Interviewer: An arginine projects from a helix in our site on a bacterial methylated-DNA--[protein]-cysteine S-methyltransferase, a DNA repair protein.

The target sequence is: MNSLSARIIEAVRSVPYGSVATYGDIAFLAGHPKAARRVARLLHSSSASLQLPWHRVVGSQGKILLKGAGFDEQKRRLQAEGVIVDTQGRIDLELYRAKSADEGPLI

The starting antibody Fv is: VH: QVQLQESGPGLVEPSGTLSLTCAVSGGFEGGLYAWTWVRQTPGTGLEWIGEIDFEGSTDYNPSLKSRVTISVDKSKNQFSLKLSSVIAADTAAYYCARESLIFGGEDYWGQGTLVTVSS VL: DIQMTQSPSSLSASVGDRVSITCRASQNIDFFLNWYQQKPGKAPKLLINAASNLQSGVPSRVSGSGSGTDFTLTISSLQSEDFATYYCQQVEDAPLTFGQGTKVEIK

This is the structural model for those sequences.
């Protein structure tokens, strides 16, 4: 596991229950603002084996970007955490975005 | 059911700028994708030029980085390639493609367009 | 840059033959390896991503295996539509480099 992957994993794990972060938020926290593609790949190719809360990561406009079964599962998991998700997969980031903590990681 | 189509001039003068546009049916909404340019010659084979991802971030082949710009026009459902200061070695078939970011791979390709660098 | 070396550069085979094409990465790319088929005058077609994930519509006689640095594309019983050039591509790290290709020709 390279150091970028480790930082991405740490950043994703820091997103609190009932909160969300964007792919860009995670990339920024990992120290590589342009690494959103690496975040997406790691979350959606490895999350089951690493038990990552991949469902807490959404697009920059508060939208679930997965399609089909992935959309349904992410919506279901977020709703189970008390996050309101509309029929189009949109989440109010003002309400649910994990605080960009001035003290470092999102938690 | 995404369709991609390249367009642009097929002939470019040396030291000029190669400029291509890729029309994307269905637009850019809702997906973990990057939008990619690849070129091909018999001598160099397939070469990844660069991409622009779903967040608007670009990544370019270091061999071309100083000469390449990839951009998106969401209102026209298009993304574009500009390659400046072209030389004869830039003569190639140019493809636009969509990269699926979940597992990787260019799953939809344009038909390709030949660009010749010649006076 | 991660270099991808395919072997062989070309091969001749008959319908019904089993053929294998290898691809070697200059460094560990885990499973981030794609295989493409290209016929003359056409764009490449994605056959396999993540080393072994067969794409929709690709016949089951086509398979991929390997991880790390060594990968194999296998066609278990060659058909007339399989005569083409095959490329591997790594997608672990940019630039997303291709192998030089393997041409499969009618014997």
């Amino acid at each position: 596991m390279n150091s970028l992957s480790a930082r991405i994993i740490e950043a994703v794990r820091s997103v609190p229950y009932g909160s969300v972060a964007t792919y860009g938020d995670i990339a920024f926290l990992a120290g590589h603002p342009k690494a959103a593609r690496r975040v997406a790949r790691l979350l959606h190719s490895s999350s089951a084996s690493l038990q990552l809360p991949w469902h807490r990561v959404v697009g920059s406009q508060g939208k679930i970007l997965l399609k089909g079964a992935g959309f349904d599962e992410q919506k279901r998991r977020l709703q189970a955490e008390g996050v309101i998700v509309d029929t189009q997969g949109r989440i109010d980031l003002e309400l649910y975005r994990a605080k960009s903590a001035d003290e470092g990681p999102l938690i | 059911q995404v369709q991609l189509q390249e367009s642009g001039p097929g002939l470019v003068e040396p030291s000029g700028t190669l400029s291509l546009t890729c029309a994307v049916s269905g637009g850019f909404e809702g997906g973990l994708y990057a939008w990619t340019w690849v070129r091909q010659t018999p001598g160099t084979g397939l070469e990844w030029i660069g991409e622009i991802d779903f967040e608007g971030s670009t990544d370019y082949n270091p061999s071309l980085k100083s000469r390449v710009t990839i951009s998106v026009d969401k209102s026209k459902n298009q993304f574009s390639l500009k390659l400046s200061s072209v030389i004869a070695a830039d003569t190639a078939a140019y493809y636009c493609a969509r990269e699926s970011l979940i597992f990787g791979g260019e799953d939809y390709w344009g038909q390709g367009t030949l660009v010749t660098v010649s006076s | 840059d991660i270099q991808m070396t395919q072997s062989p550069s070309s091969l001749s085979a008959s319908v019904g033959d089993r053929v294998s094409i290898t691809c070697r990465a200059s460094q560990n790319i885990d499973f981030f390896l794609n295989w493409y088929q290209q016929k003359p005058g056409k764009a490449p077609k994605l056959l396999i991503n993540a080393a072994s994930n067969l794409q929709s519509g690709v016949p089951s006689r086509v398979s991929g295996s390997g991880s790390g640095t060594d990968f194999t594309l296998t066609i278990s019983s060659l058909q007339s539509e399989d005569f083409a050039t095959y490329y591997c591509q790594q997608v672990e790290d940019a630039p997303l480099t291709f192998g030089q290709g393997t041409k499969v020709e009618i014997k």

How does the antibody meet that arginine?

Designer: It is target R37, and it forms salt bridges with VH E51 and VH E99. Nearby, target R38 pairs with VL E92 and VL D93, while target R41 meets VH E99, VL F32 and VL V91. VH L32 and VH F54 cover a hydrophobic patch around target Y23 and L65.

Antibody residues always carry VH or VL here, and numbering is sequential along each chain. Every structure and outcome I describe reflects a computed view of the interface, not a laboratory measurement.

Interviewer: The first step is VH S57→A/VH I102→F. Does it gain or lose affinity?

Designer: It is predicted to lose a great deal. In the parent sequence, our best design so far, VH S57 in CDR-H2 grazes target K34, and VH I102 in CDR-H3 rests against target H44. The variant cannot be placed reliably on the target. A phenyl ring may be too bulky beside that histidine, but the two mutations cannot be judged separately. Neither is kept.

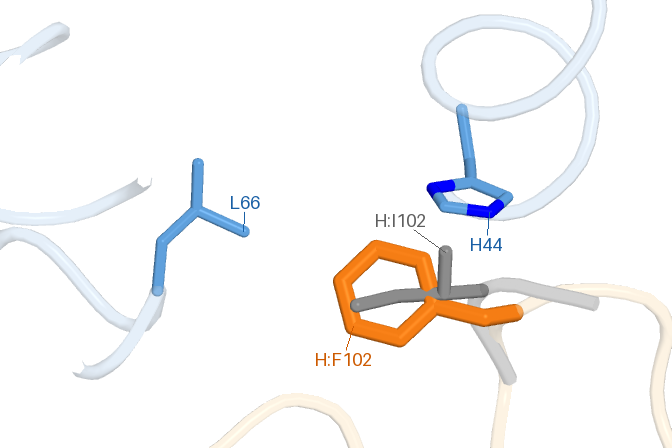
VH I102→F is shown near target H44 and L66, with the old side chain gray, the new one orange and target residues blue. Only one of the repeated predictions is pictured each time, with dashes for its possible hydrogen bonds; the discussion ignores those that don't recur across predictions.

Interviewer: Suppose VH L32→F/VL F32→Q are present. Does this become a poorer binder?

Designer: Yes, a poorer one in the prediction. VH L32 in CDR-H1 nestles against target Y23, A40 and L65, while VL F32 in CDR-L1 lies against target R41. With one enlarged and the other made polar, no dependable binding arrangement emerges. Either could be responsible on this evidence, and the parent sequence stays.

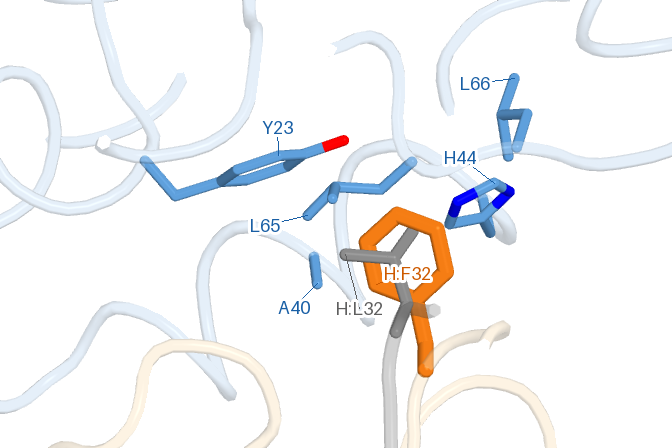
VH L32→F is shown with target Y23, A40, H44, L65 and L66.

Interviewer: What is the expected outcome of VL F32→Q alone?

Designer: Probably unchanged binding, as modelled. Glutamine still lies against target R41 and adds a hydrogen bond to it, perhaps compensating for the missing ring. Elsewhere, VH E55 gains contact with target S60. This points to VH L32→F, alone or in combination, as the likely trouble in the previous step. The glutamine is not carried forward.

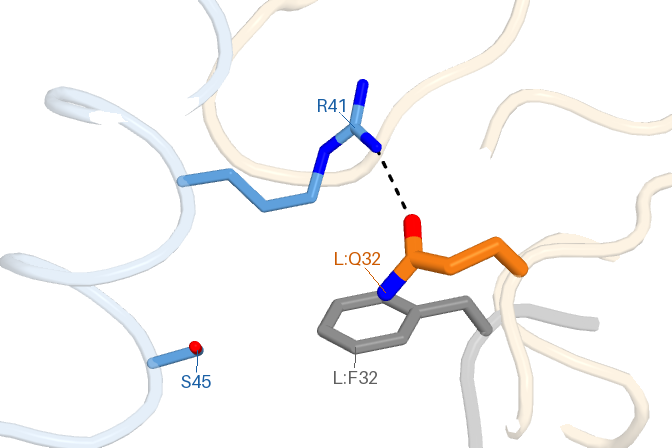
VL F32→Q is shown beside target R41 and S45.

Interviewer: Weaker or stronger with VH E51→D/VH F54→K?

Designer: Much weaker, by prediction. Both sit in CDR-H2, where VH E51 pairs with target R37 and VH F54 covers target Y23, A36 and L65. The variant has no trustworthy placement, so I can only infer the cause. Aspartate keeps the charge but shortens the reach, while lysine brings a positive charge to a hydrophobic patch beside an arginine. Both are dropped.

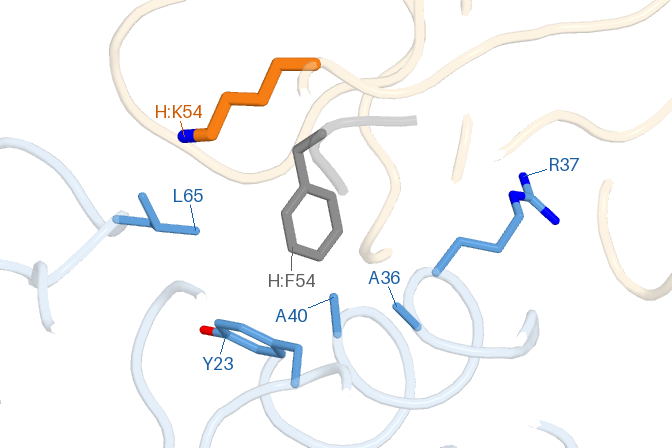
VH F54→K is overlaid on the earlier design's pose, with target Y23, A36, R37, A40 and L65.

Interviewer: Is VH F103→T beneficial, detrimental or neutral?

Designer: Beneficial for predicted binding. The CDR-H3 phenylalanine leans on target S45, whereas threonine makes no lasting target contact. Elsewhere, VH D53 gains packing and a salt bridge with target R37, and VH E55 reaches target S60, although VL D93 loses its salt bridge to target R38. Removing a large ring from beside a small polar residue may let the antibody settle differently. This becomes the parent sequence.

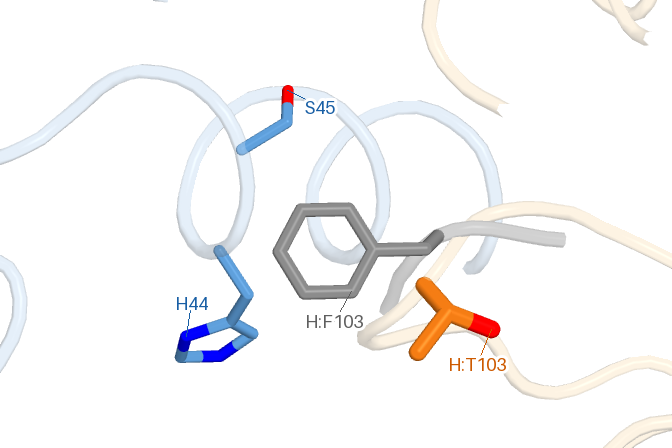
VH F103→T is shown near target H44 and S45.

Interviewer: Does VH G30→Q/VH I102→S gain or lose affinity against that parent?

Designer: It gains computed affinity. VH position 30, in CDR-H1, only brushes target K67 as either glycine or glutamine. VH I102 touches target H44 and L66 in this parent, and serine keeps just the histidine. These contacts do not explain the gain, and neither mutation can take the credit alone. Both join the parent sequence.

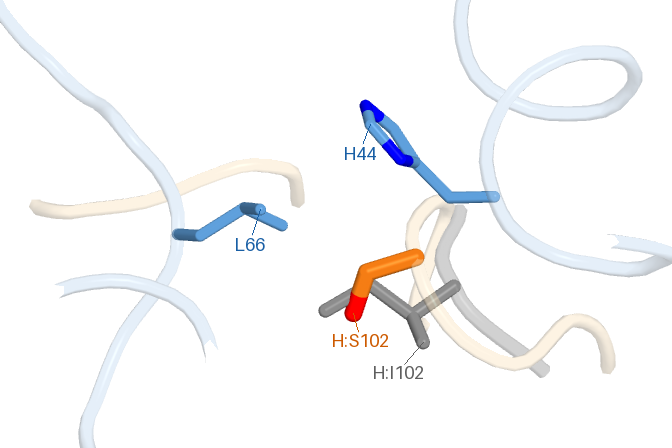
VH I102→S is shown with target H44 and L66.

Interviewer: Suppose we have VL D30→E/VL N53→F. Is it a poorer binder?

Designer: No, it is predicted to be about as good as before. VL D30 in CDR-L1 sits against target M1 and N2, hydrogen bonding to the target's N2 backbone and S5. The longer glutamate keeps all this and adds a salt bridge to target R38. In CDR-L2, VL N53 skims target S45, while phenylalanine finds no regular partner. The added bridge may be worth little, or the mutations may offset each other. The parent sequence stays.

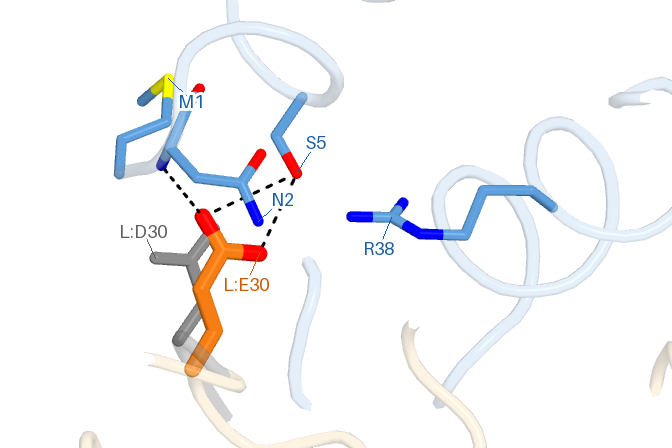
VL D30→E is shown with target M1, N2, S5 and R38.

Interviewer: What binding outcome do you expect from VL F32→Y?

Designer: Probably diminished binding, according to the prediction. Here VL F32 fits against target R38, R41 and L42, and tyrosine retains only R41. VH L32 loses target L66, VH D53 its packing against target R37, and VH E51 its salt bridge to target R41. New contacts, VH L32 with target A40 and VL F31 with target S45, apparently do not compensate. Since flexible glutamine is tolerated in an earlier parent, I suspect the extra length on a rigid ring more than polarity. Phenylalanine stays.

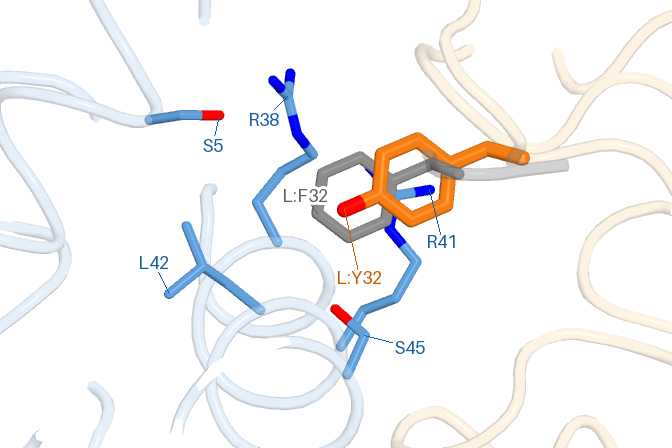
VL F32→Y is shown among target S5, R38, R41, L42 and S45.

Interviewer: Weaker or stronger with VH D53→L?

Designer: Stronger, as modelled. This CDR-H2 aspartate both touches target R37 and forms a salt bridge with it, and leucine keeps only the packing. VH E99 now bridges to that arginine, and VH Q30 gains packing and a hydrogen bond with target K63. Meanwhile, VH E51 loses its packing against target R37 and its bridge to target R41, and VH E55 loses a hydrogen bond to target S60.

Arginine has a hydrocarbon stem as well as a charged tip. With other acids serving the tip, a nonpolar neighbour may suit it better than another buried charge. Leucine enters the parent sequence.

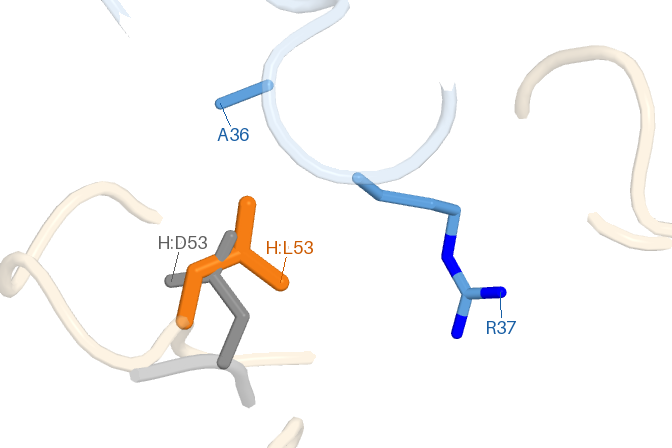
VH D53→L is shown beside target A36 and R37.

Interviewer: Choose a label for VH L32→I: beneficial, detrimental or neutral.

Designer: Strongly detrimental in the prediction. Leucine contacts target Y23 and L65, while isoleucine keeps only L65. VH L53 picks up target A36, but VL N28 loses its packing and backbone hydrogen bond with target N2, and VL D30 its packing there. Isoleucine is the same size but branches closer to the backbone, so this patch seems to select for shape, with a poor fit felt as far away as VL. Leucine stays.

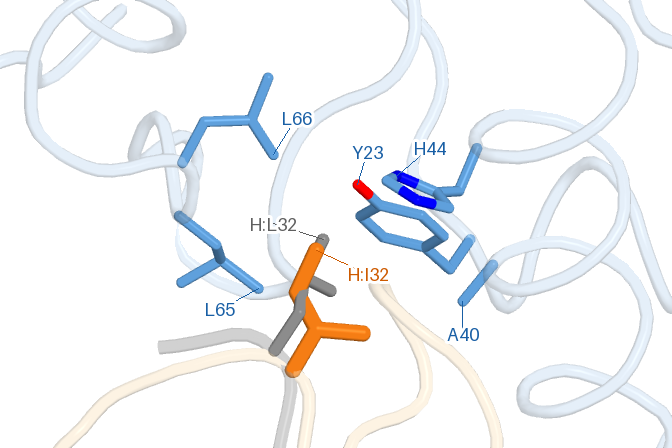
VH L32→I is shown with target Y23, A40, H44, L65 and L66.

Interviewer: Does VH T58→I gain or lose affinity?

Designer: Neither; predicted affinity is about conserved. VH T58 in CDR-H2 has a backbone hydrogen bond with target K34. Isoleucine has no persistent contact, while VH F54 gains one with target A40. The bond may be dispensable, or the new packing may balance its loss. The mutation is not kept.

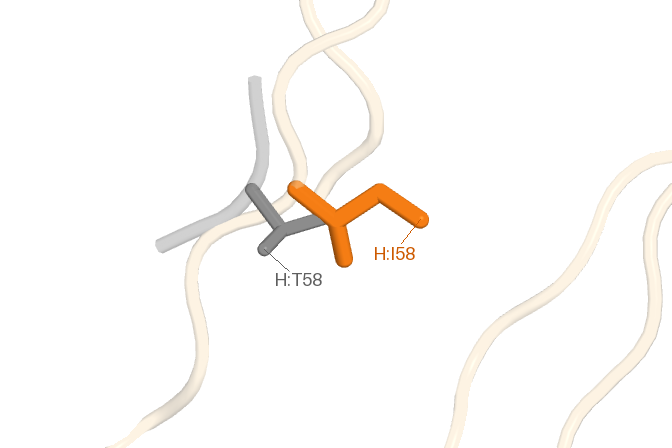
VH T58→I is shown with no target residue close enough to draw.

Interviewer: Suppose VH L53→M is present. Does the antibody become a poorer binder?

Designer: Yes, a far poorer one by computation. Methionine lies against target R37 as leucine does, but VH Q30 loses its packing with target K63, and VL N28 its packing and backbone hydrogen bond with target N2. The local contact does not explain the drop. Possibly the longer, unbranched chain shifts how the antibody sits. The parent sequence keeps leucine.

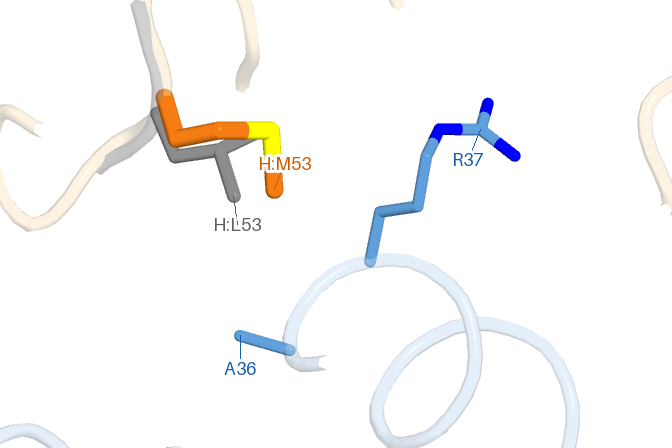
VH L53→M is shown beside target A36 and R37.

Interviewer: What is the expected outcome of VH L32→R/VH E55→Y?

Designer: Sharply diminished binding is expected. In the parent, VH L32 covers target Y23 and L65, and VH E55 in CDR-H2 touches target S60 and hydrogen bonds to its backbone. The variant's position on the target is too uncertain to read contacts. Arginine would bring charge into the hydrophobic patch, and tyrosine would replace a carboxylate with a bulky ring. Either may contribute, and neither is kept.

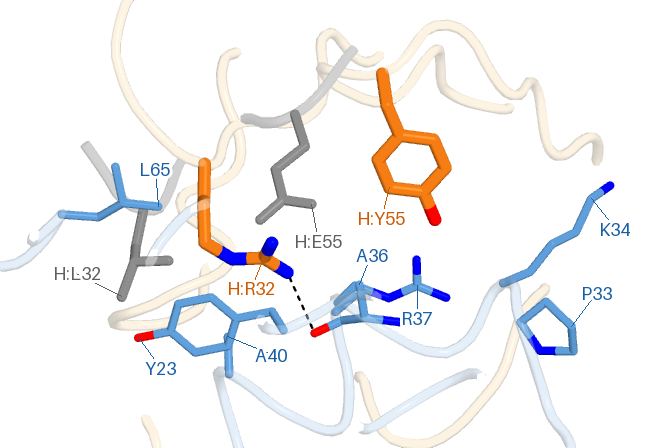
VH L32→R/VH E55→Y is shown with target Y23, P33, K34, A36, R37, A40 and L65.

Interviewer: Weaker or stronger with VH G31→M?

Designer: Much weaker, the prediction says. This CDR-H1 glycine has only glancing contact with target L65 and K67, yet methionine leaves no convincing bound arrangement. There may be no room for a side chain, or the loop may need glycine's backbone freedom to position VH L32. Light contact does not mean a position is free to change. Glycine stays.

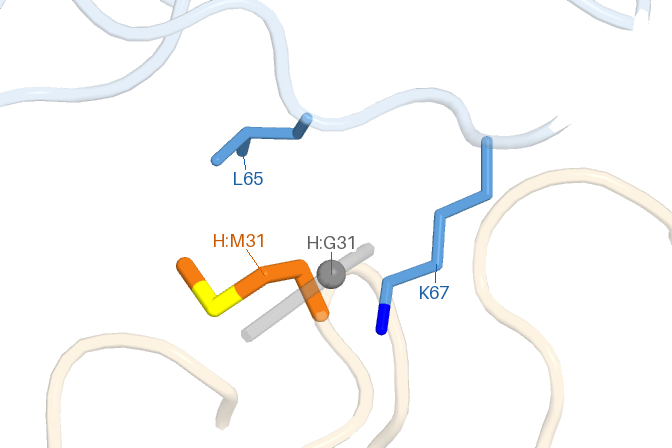
VH G31→M is shown near target L65 and K67.

Interviewer: Is VL D93→A beneficial, detrimental or neutral?

Designer: Neutral for modelled binding. In this parent, the CDR-L3 aspartate hydrogen bonds to target H32. Alanine cannot make that side-chain bond and has no stable contact, which suggests the bond contributes little. The parent sequence is unchanged.

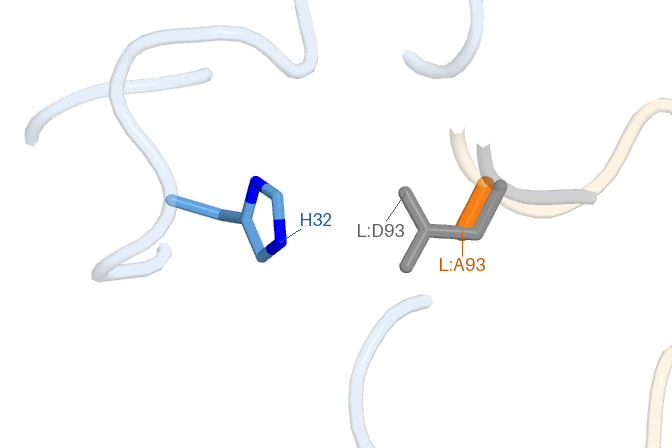
VL D93→A is shown beside target H32.

Interviewer: Which design comes out best overall?

Designer: The one carrying VH G30→Q/VH D53→L/VH I102→S/VH F103→T, with VL unchanged. It is predicted to bind far better than the start, and its interface is modelled with confidence.

Its sequence is: VH: QVQLQESGPGLVEPSGTLSLTCAVSGGFEQGLYAWTWVRQTPGTGLEWIGEILFEGSTDYNPSLKSRVTISVDKSKNQFSLKLSSVIAADTAAYYCARESLSTGGEDYWGQGTLVTVSS VL: DIQMTQSPSSLSASVGDRVSITCRASQNIDFFLNWYQQKPGKAPKLLINAASNLQSGVPSRVSGSGSGTDFTLTISSLQSEDFATYYCQQVEDAPLTFGQGTKVEIK

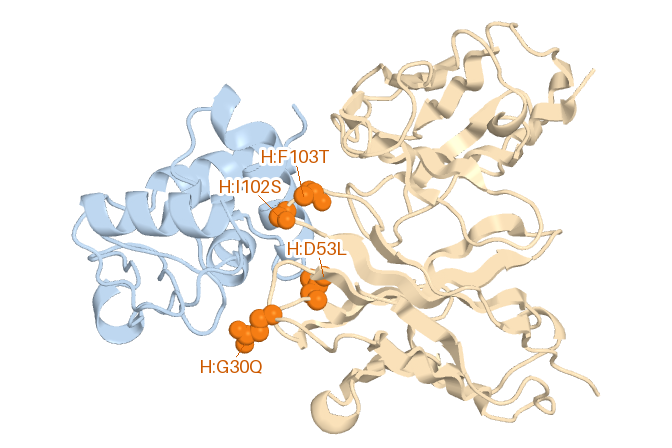
The whole final complex is shown with the target pale blue, the antibody pale orange and the side chains that differ from the start as orange spheres.

Interviewer: So what does this target want from a binder?

Designer: The predictions favor meeting its arginines with both charge and nonpolar packing. Target R37 takes salt bridges from VH E51 and VH E99, with VH L53, VH L101 and VL L96 around it. Target R38 pairs with VL E92, and VL F32 spans target R38, R41 and L42, though glutamine serves about as well in the starting design. The patch at target Y23 and L65 suits leucine at VH 32 and phenylalanine at VH 54.

Around that core, they favor polar contacts: VH Q30 with target K63, VH E55 with target S60, and VL N28 and VL D30 with the target's N terminus. Small polar residues suit CDR-H3 near target H44 and S45, with direct evidence for VH T103 and only joint evidence for VH S102 and VH Q30.

They argue against isoleucine at VH 32, and probably a ring or positive charge there, against methionine at VH 31 or VH 53, against tyrosine at VL 32, and against VH E51→D/VH F54→K. In this core, even a chemically similar side chain can cost predicted affinity when its shape differs.